The starting design is an 82-residue minibinder that lays three strands against its target, the IstB domain-containing ATP-binding protein of Calderihabitans maritimus.

Target sequence: MGTGKTHLAIALGIRACTEGKTVRFYRCLDLVNFLLESHRQGQLGKAMDALKKADLLIIDEPGFVPLHRDGAALLFNVVAQAYERQSIIVTSNLQFGK

Starting binder: SKYYALVAPANGIVSDGKEGKVLFMFIFDEDDYLVNLLPIYVEGMDVDEAVEKAREELIENGFTDEDDLQVLLDAAYSFLSQ

Co-folded model of the target and the binder:
């Protein structure tokens, strides 16, 4: 594990689990690919419902692979559905704007 | 501007374990590729404070071109002013 943000996110997830909360940890690209595949199979609603069950979602972005807006929109929907229902931690290692 | 943003609110957890309001700024380039997903902690802040926090986070993440900053900050301001 190469980043302090990732270690912190894992530590917060472990703490939440010891307090009896349900936590799901996803690498960002893996989550997006899972949602894209679920959408292709006509199962996006079921996949989104399953994500709602956790108290805490941790989305780790350990590196960068270009993610087109079509995939990013699915991630946006995960964040949007979680608002006022679930807590989210996102770690980001991308640095752009140079 | 080389970038544009979509903003989503969330309940985030910060380093001291406190839960609070976070804005996730999804930053895209002109080819519609996501180039940054930037969390901005804004709990307890008014609009001006939150926009200044967004500016600090954007600069720390390498967004230093003034035209780019203006576009990205306008997105945050527009969301916060709804």
């Amino acid at each position: 594990m190469g980043t302090g943000k990732t270690h912190l996110a894992i530590a917060l997830g472990i703490r939440a689990c010891t307090e009896g909360k349900t936590v799901r940890f996803y690498r960002c690209l893996d989550l997006v690919n899972f949602l894209l595949e679920s959408h292709r199979q006509g199962q996006l609603g079921k996949a989104m419902d399953a994500l709602k069950k956790a108290d805490l979602l941790i989305i780790d972005e350990p590196g960068f692979v270009p993610l087109h807006r079509d995939g990013a929109a699915l991630l946006f929907n995960v964040v949007a559905q979680a608002y006022e229902r679930q807590s989210i931690i996102v770690t980001s290692n991308l640095q752009f704007g140079k | 501007s080389k970038y544009y943003a979509l903003v989503a609110p969330a309940n985030g957890i910060v380093s001291d374990g406190k839960e609070g309001k976070v804005l996730f700024m999804f930053i895209f380039d002109e080819d519609d590729y996501l180039v940054n997903l930037l969390p901005i902690y804004v709990e307890g802040m008014d609009v001006d404070e939150a926009v200044e926090k967004a500016r600090e986070e954007l600069i720390e993440n390498g967004f230093t071109d003034e035209d780019d900053l203006q576009v990205l900050l306008d997105a945050a301001y527009s969301f916060l002013s709804q």

All structures and changes in binding here are computed, not measured.

The binder's first strand runs past target Phe76, Val79 and Tyr83, and its Asn11 makes a backbone hydrogen bond with target Ile88. The second strand sets Phe24, Phe26 and Phe28 against a largely hydrophobic target surface. On the third, Asp32 and Leu34 bond to the backbone of target Arg69 and Leu67.

The first mutant swaps lysine 21 to valine, phenylalanine 26 to alanine and aspartate 32 to alanine. In the starting design, these seem highly unfavorable to predicted binding. Alanines can replace neither the ring that covers target Leu75 and Phe76 nor the side chain against target His68. No reliable pose emerges, and the blame cannot be divided.

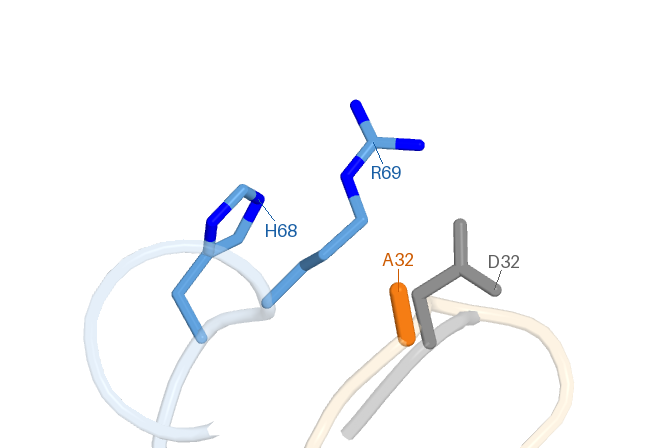
Aspartate 32 to alanine, with the old side chain gray, the new one orange, and target His68 and Arg69 blue. Throughout, dashed lines are the polar contacts of just the one model drawn; a bond that most other predictions lack is treated as absent in the text.

One swap is made to the binder: aspartate 46 to serine. The predicted outcome is essentially no change. Neither side chain keeps contact with the target from this loop, and the starting design remains the running best.

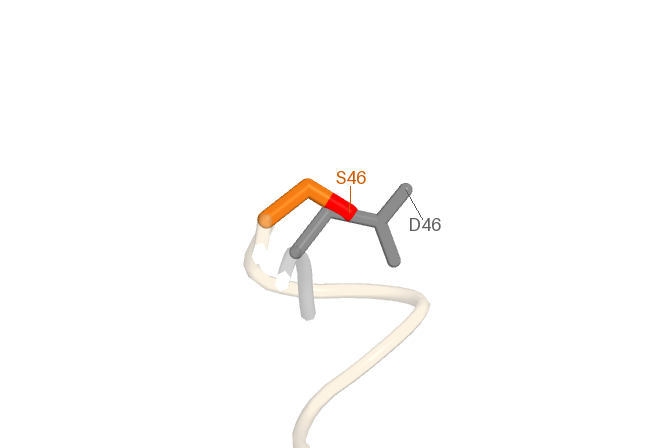
Aspartate 46 to serine, with no target residue near enough to draw.

Swapping asparagine 11 to phenylalanine, phenylalanine 28 to tyrosine and glycine 62 to threonine sharply decreases predicted affinity. The backbone bond to target Ile88 survives, and binder Thr62 meets target Lys98. Target Arg69 gains a salt bridge with binder Asp32 but loses its contacts with binder positions 4 and 28, while binder Glu19 releases target Ser87. These mixed changes single out no cause.

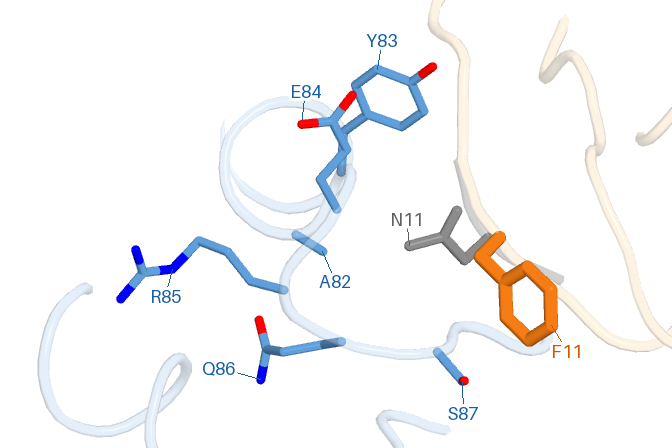
Asparagine 11 to phenylalanine, beside the target stretch from Ala82 to Ser87.

When introduced together, tyrosine 4 to aspartate, valine 7 to methionine and phenylalanine 26 to valine severely impair modelled binding. The mutant cannot be placed with confidence. Losing the tyrosine that bonds to target Arg69 may matter, as may again losing the ring on target Leu75 and Phe76.

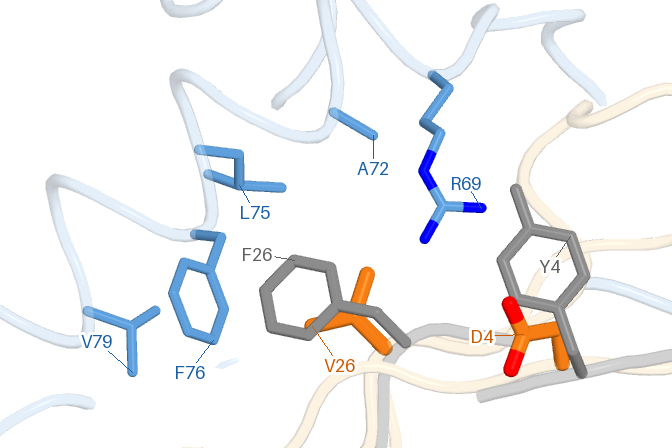
Phenylalanine 26 to valine and tyrosine 4 to aspartate, with target Arg69, Leu75 and Phe76.

With asparagine 11 to tyrosine, glutamate 19 to lysine and leucine 34 to serine, predicted binding weakens greatly. The swaps reverse the charge of a side chain bonded to target Ser87 and remove a hydrophobic one from target Leu67 and Ala72. Either could contribute, but there is no dependable pose to inspect.

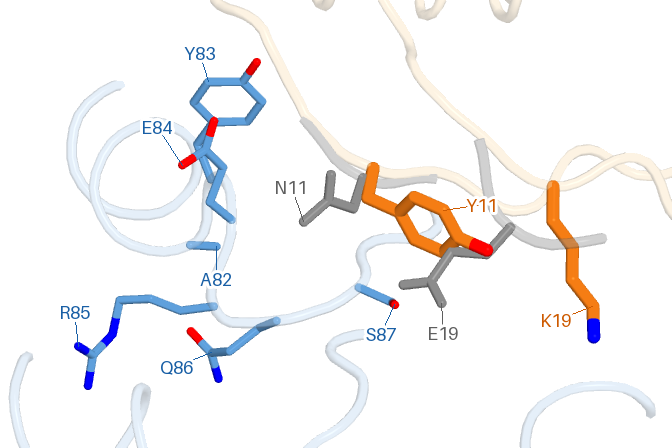
Asparagine 11 to tyrosine and glutamate 19 to lysine, overlaid on the earlier pose near target Tyr83 and Ser87.

Following alanine 10 to leucine, the binder is expected to bind far less tightly. The alanine only grazes target Val79 and Tyr83, and with leucine the complex has no convincing arrangement. Since this swap stands alone, it suggests that the site lacks room for a bulky side chain, however hydrophobic its surroundings.

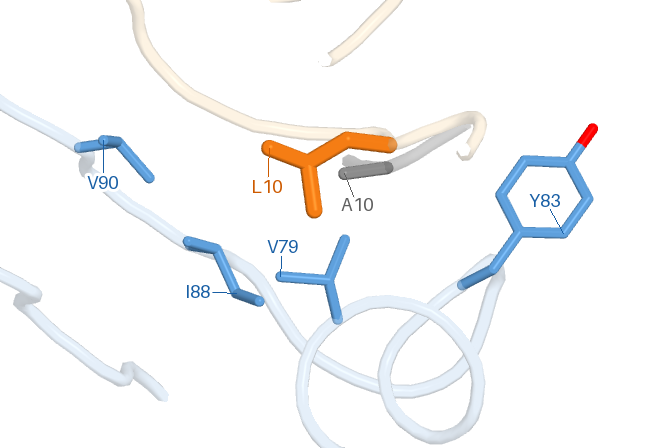
Alanine 10 to leucine, among target Val79, Tyr83, Ile88 and Val90.

It seems that lysine 2 to arginine, proline 9 to phenylalanine and alanine 10 to tyrosine, placed in the running best, are very unfavorable to computed binding. Beforehand, binder Lys2 has no lasting contact and binder Pro9 rests on target Tyr83; afterwards the pose is uncertain. Crowding at position 10 would fit the leucine result.

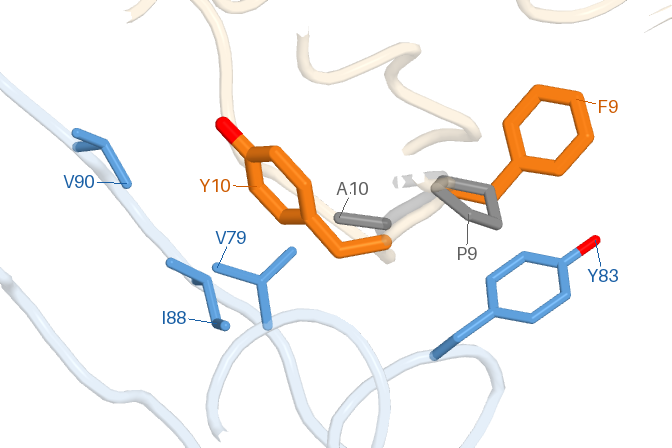
Alanine 10 to tyrosine and proline 9 to phenylalanine, near target Val79 and Tyr83.

The next mutant takes phenylalanine 28 to glutamate, aspartate 31 to asparagine and valine 35 to leucine. The predicted outcome is a steep decline, with no trustworthy pose. A charge replaces the ring on target Arg69 and Ala72, plausibly costing packing, though the side chain on target Phe96 changes too.

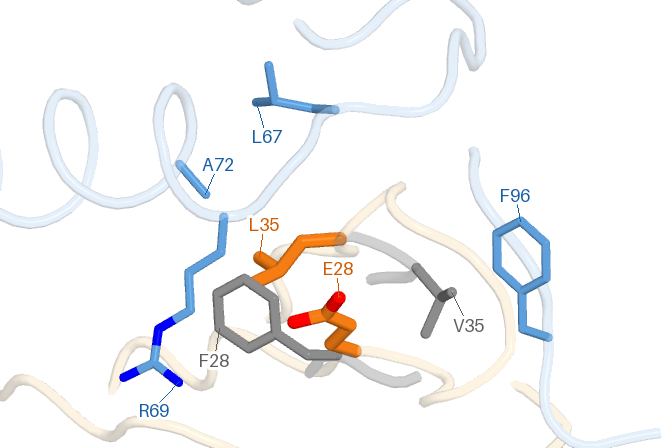
Valine 35 to leucine and phenylalanine 28 to glutamate, overlaid on the earlier pose with target Arg69, Ala72 and Phe96.

Within the binder, the proline 9 to isoleucine swap increases predicted affinity. Isoleucine keeps the contact with target Tyr83, while binder Ala10 now meets target Ala82 and binder Phe26 reaches target Val79. Isoleucine is branched at its beta carbon and suits strands, whereas proline tends to disrupt them, so the strand may seat better. This becomes the running best.

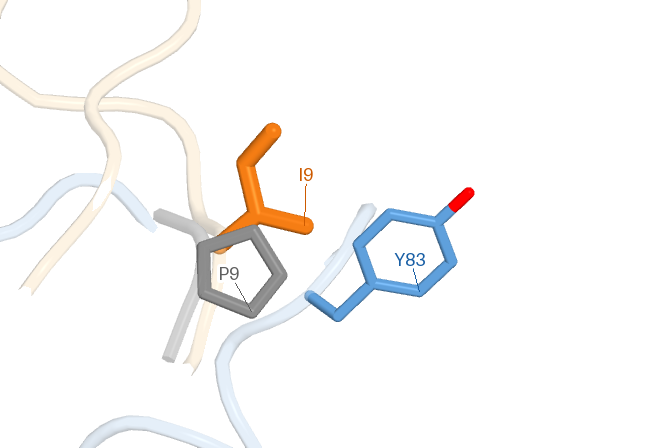
Proline 9 to isoleucine, beside target Tyr83.

When introduced into this binder, valine 7 to phenylalanine, alanine 10 to phenylalanine and phenylalanine 26 to serine badly impair predicted binding. No clear pose is found. Two suspects recur: bulk at position 10, next to target Ala82, and removal of the ring spanning target Leu75, Phe76 and Val79.

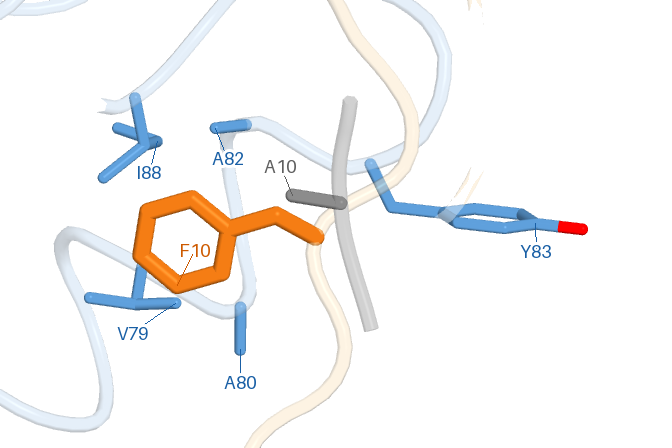
Alanine 10 to phenylalanine, overlaid on the earlier pose near target Val79, Ala82 and Tyr83.

With leucine 6 to arginine, valine 14 to glycine and aspartate 46 to serine, modelled binding improves. Arginine, whose long side chain can lie along an aromatic ring, keeps the contact with target Phe76. Target Arg69 trades its hydrogen bond with binder Tyr4 for a salt bridge with binder Asp32. Binder Asn11 now leans on target Ser87 instead of bonding to it, and binder Ile13 loses a backbone bond to target Ile88. Neither loop position holds a target contact. Ser46 is neutral alone, so the gain probably involves position 6 or 14. All three swaps carry forward.

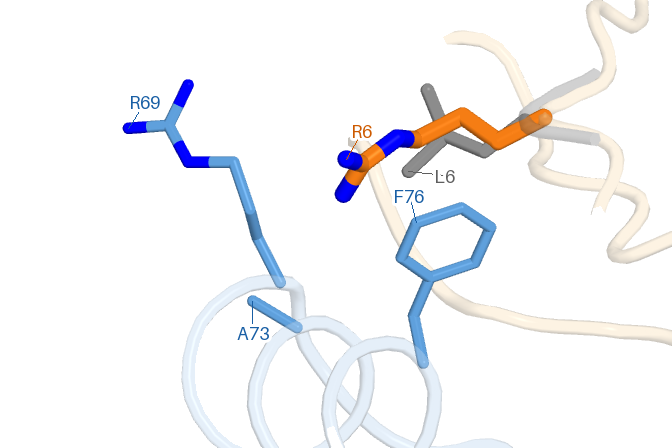
Leucine 6 to arginine, with target Arg69, Ala73 and Phe76.

Following glycine 12 to aspartate, the binder is predicted to hold the target much less tightly. Glycine just brushes target Ile88, whereas aspartate presses against it. Contacts appear with target Leu56 and Ser87, but binder Ala10 leaves target Ala82. A charge against a hydrophobic side chain probably costs more than the new contacts return.

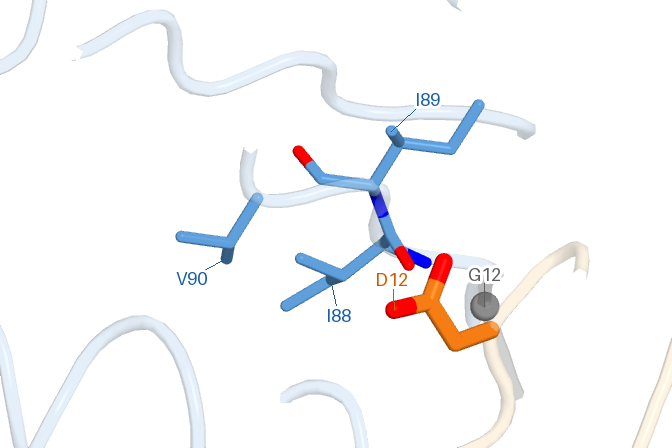
Glycine 12 to aspartate, beside target Ile88, Ile89 and Val90.

It seems that valine 7 to leucine, glycine 17 to leucine and valine 35 to tyrosine, placed in the running best, are favorable to predicted binding. Positions 7 and 35 stay marginal, but binder Leu17 settles on target Leu94 and Phe96, where glycine had no side chain to offer. New hydrogen bonds join binder Ser15 to target Gln95, and binder Asn36 and Leu37 to target Asn93. The leucine at 17 may help secure this target loop, though no mutant isolates it. All three swaps are kept.

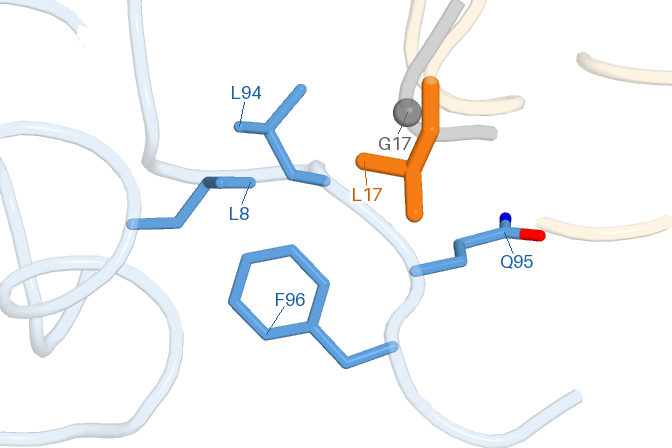
Glycine 17 to leucine, with target Leu8, Leu94, Gln95 and Phe96.

The binder next receives glycine 12 to lysine, leucine 17 to proline and valine 71 to glutamate. The computed outcome is a large decline, and the pose is unresolved. Another charge beside target Ile88 and loss of the leucine on target Leu94 and Phe96 are both plausible causes. Binder Val71 lies in a helix with no stable target contact.

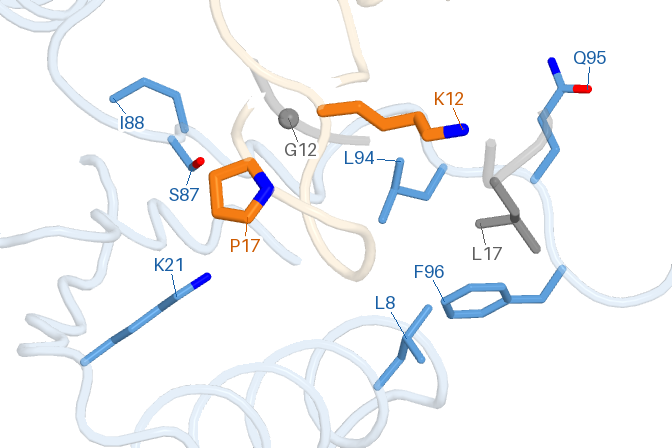
Leucine 17 to proline and glycine 12 to lysine, overlaid on the earlier pose near target Ile88, Leu94 and Phe96.

Swapping arginine 6 to glutamate, alanine 8 to isoleucine and isoleucine 9 to leucine greatly decreases predicted affinity. Positions 6 and 8 keep their partners, but binder Leu9 only skims target Tyr83 and binder Ala10 loses target Ala82, although a backbone bond to target Ile88 returns. Extra bulk at 8 may lift the strand, and the charge reversal at 6 may also count.

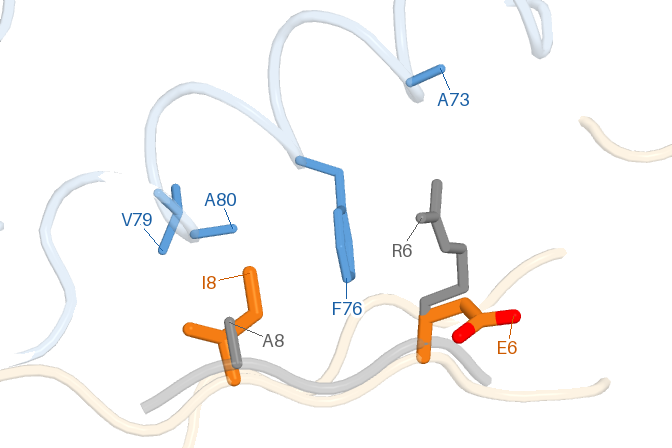
Alanine 8 to isoleucine and arginine 6 to glutamate, against target Ala73, Phe76, Val79 and Ala80.

When introduced into the running best, arginine 6 to alanine, aspartate 31 to glutamate and aspartate 32 to glutamate strongly impair modelled binding. Binder Ala6 still touches target Phe76, binder Glu31 grazes target His68, and binder Glu32 keeps the salt bridge to target Arg69. Yet the binder shifts, losing contacts with target Asn93, Leu94 and Gln95, so the cost may arise away from the swaps.

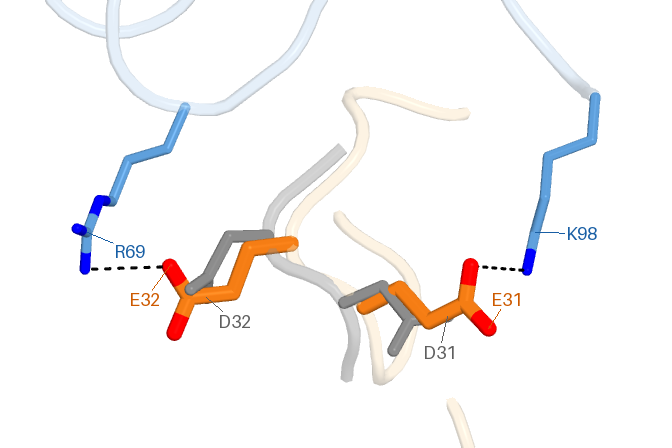
Aspartate 32 to glutamate and aspartate 31 to glutamate, with target Arg69 and Lys98.

With phenylalanine 24 to leucine, predicted binding weakens sharply. The ring bridges target Val79 on the helix and target Ile88 and Val90 on the strand, while leucine reaches only Val79. Binder Ala8 and Ala10 also lose target Ala80 and Ala82. The site apparently needs the ring's size as well as its hydrophobicity.

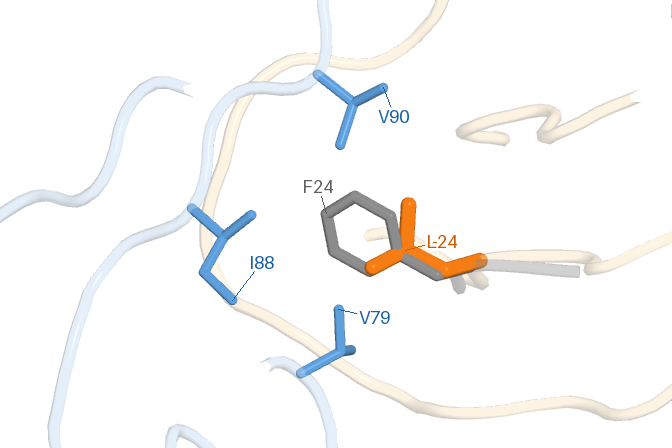
Phenylalanine 24 to leucine, among target Val79, Ile88 and Val90.

Following leucine 34 to valine, the binder is expected to bind far less tightly. The shorter side chain keeps target Ala72 but loses target Phe64 and Leu67, and the backbone bond to Leu67 goes too. Contacts with target Asn93, Leu94 and Gln95 also drop away, suggesting that leucine's reach helps position the wider interface.

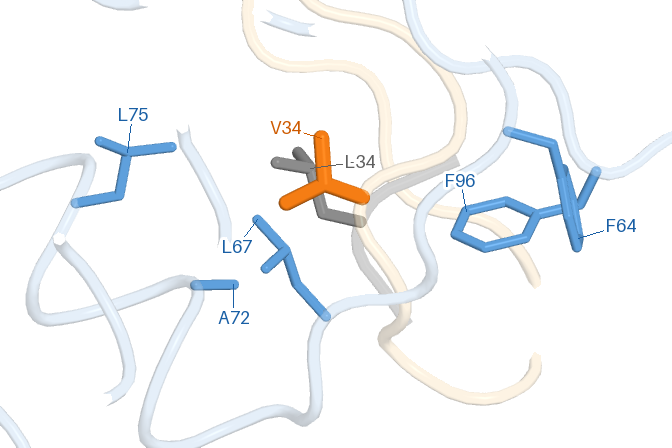
Leucine 34 to valine, with target Phe64, Leu67 and Ala72.

The best design overall is the running best that carries Arg6, Leu7, Ile9, Gly14, Leu17, Tyr35 and Ser46. It is predicted to bind far better than the start, and its interface is modelled with confidence.

Final binder: SKYYARLAIANGIGSDLKEGKVLFMFIFDEDDYLYNLLPIYVEGMSVDEAVEKAREELIENGFTDEDDLQVLLDAAYSFLSQ

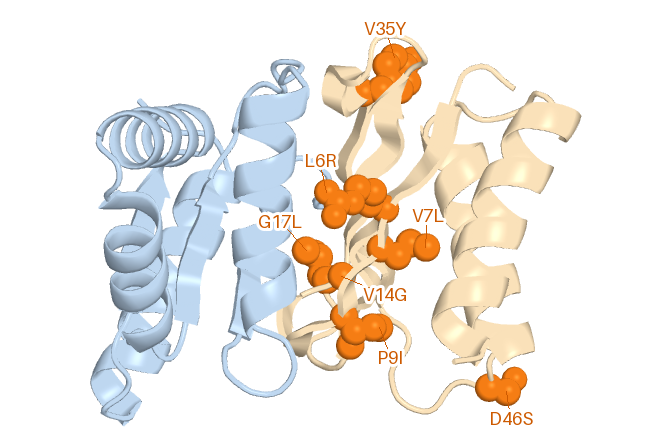
The whole final complex, with the target pale blue, the binder pale orange, and side chains that differ from the start as orange spheres.

For this target, the predictions favor a hydrophobic strand face edged by backbone hydrogen bonds. The clearest needs are a large ring at binder position 24 for target Val79, Ile88 and Val90, leucine at 34 for target Phe64, Leu67 and Ala72, and isoleucine at 9 on target Tyr83. Combined swaps give more tentative support to binder Phe26 and Phe28 on the target helix, binder Leu17 on target Leu94 and Phe96, binder Arg6 on target Phe76, and binder Asp32 paired with target Arg69. The predictions also favor keeping binder Ala10 and Gly12 small, avoiding bulk at 10, charge at 12 and shorter side chains at 24 and 34.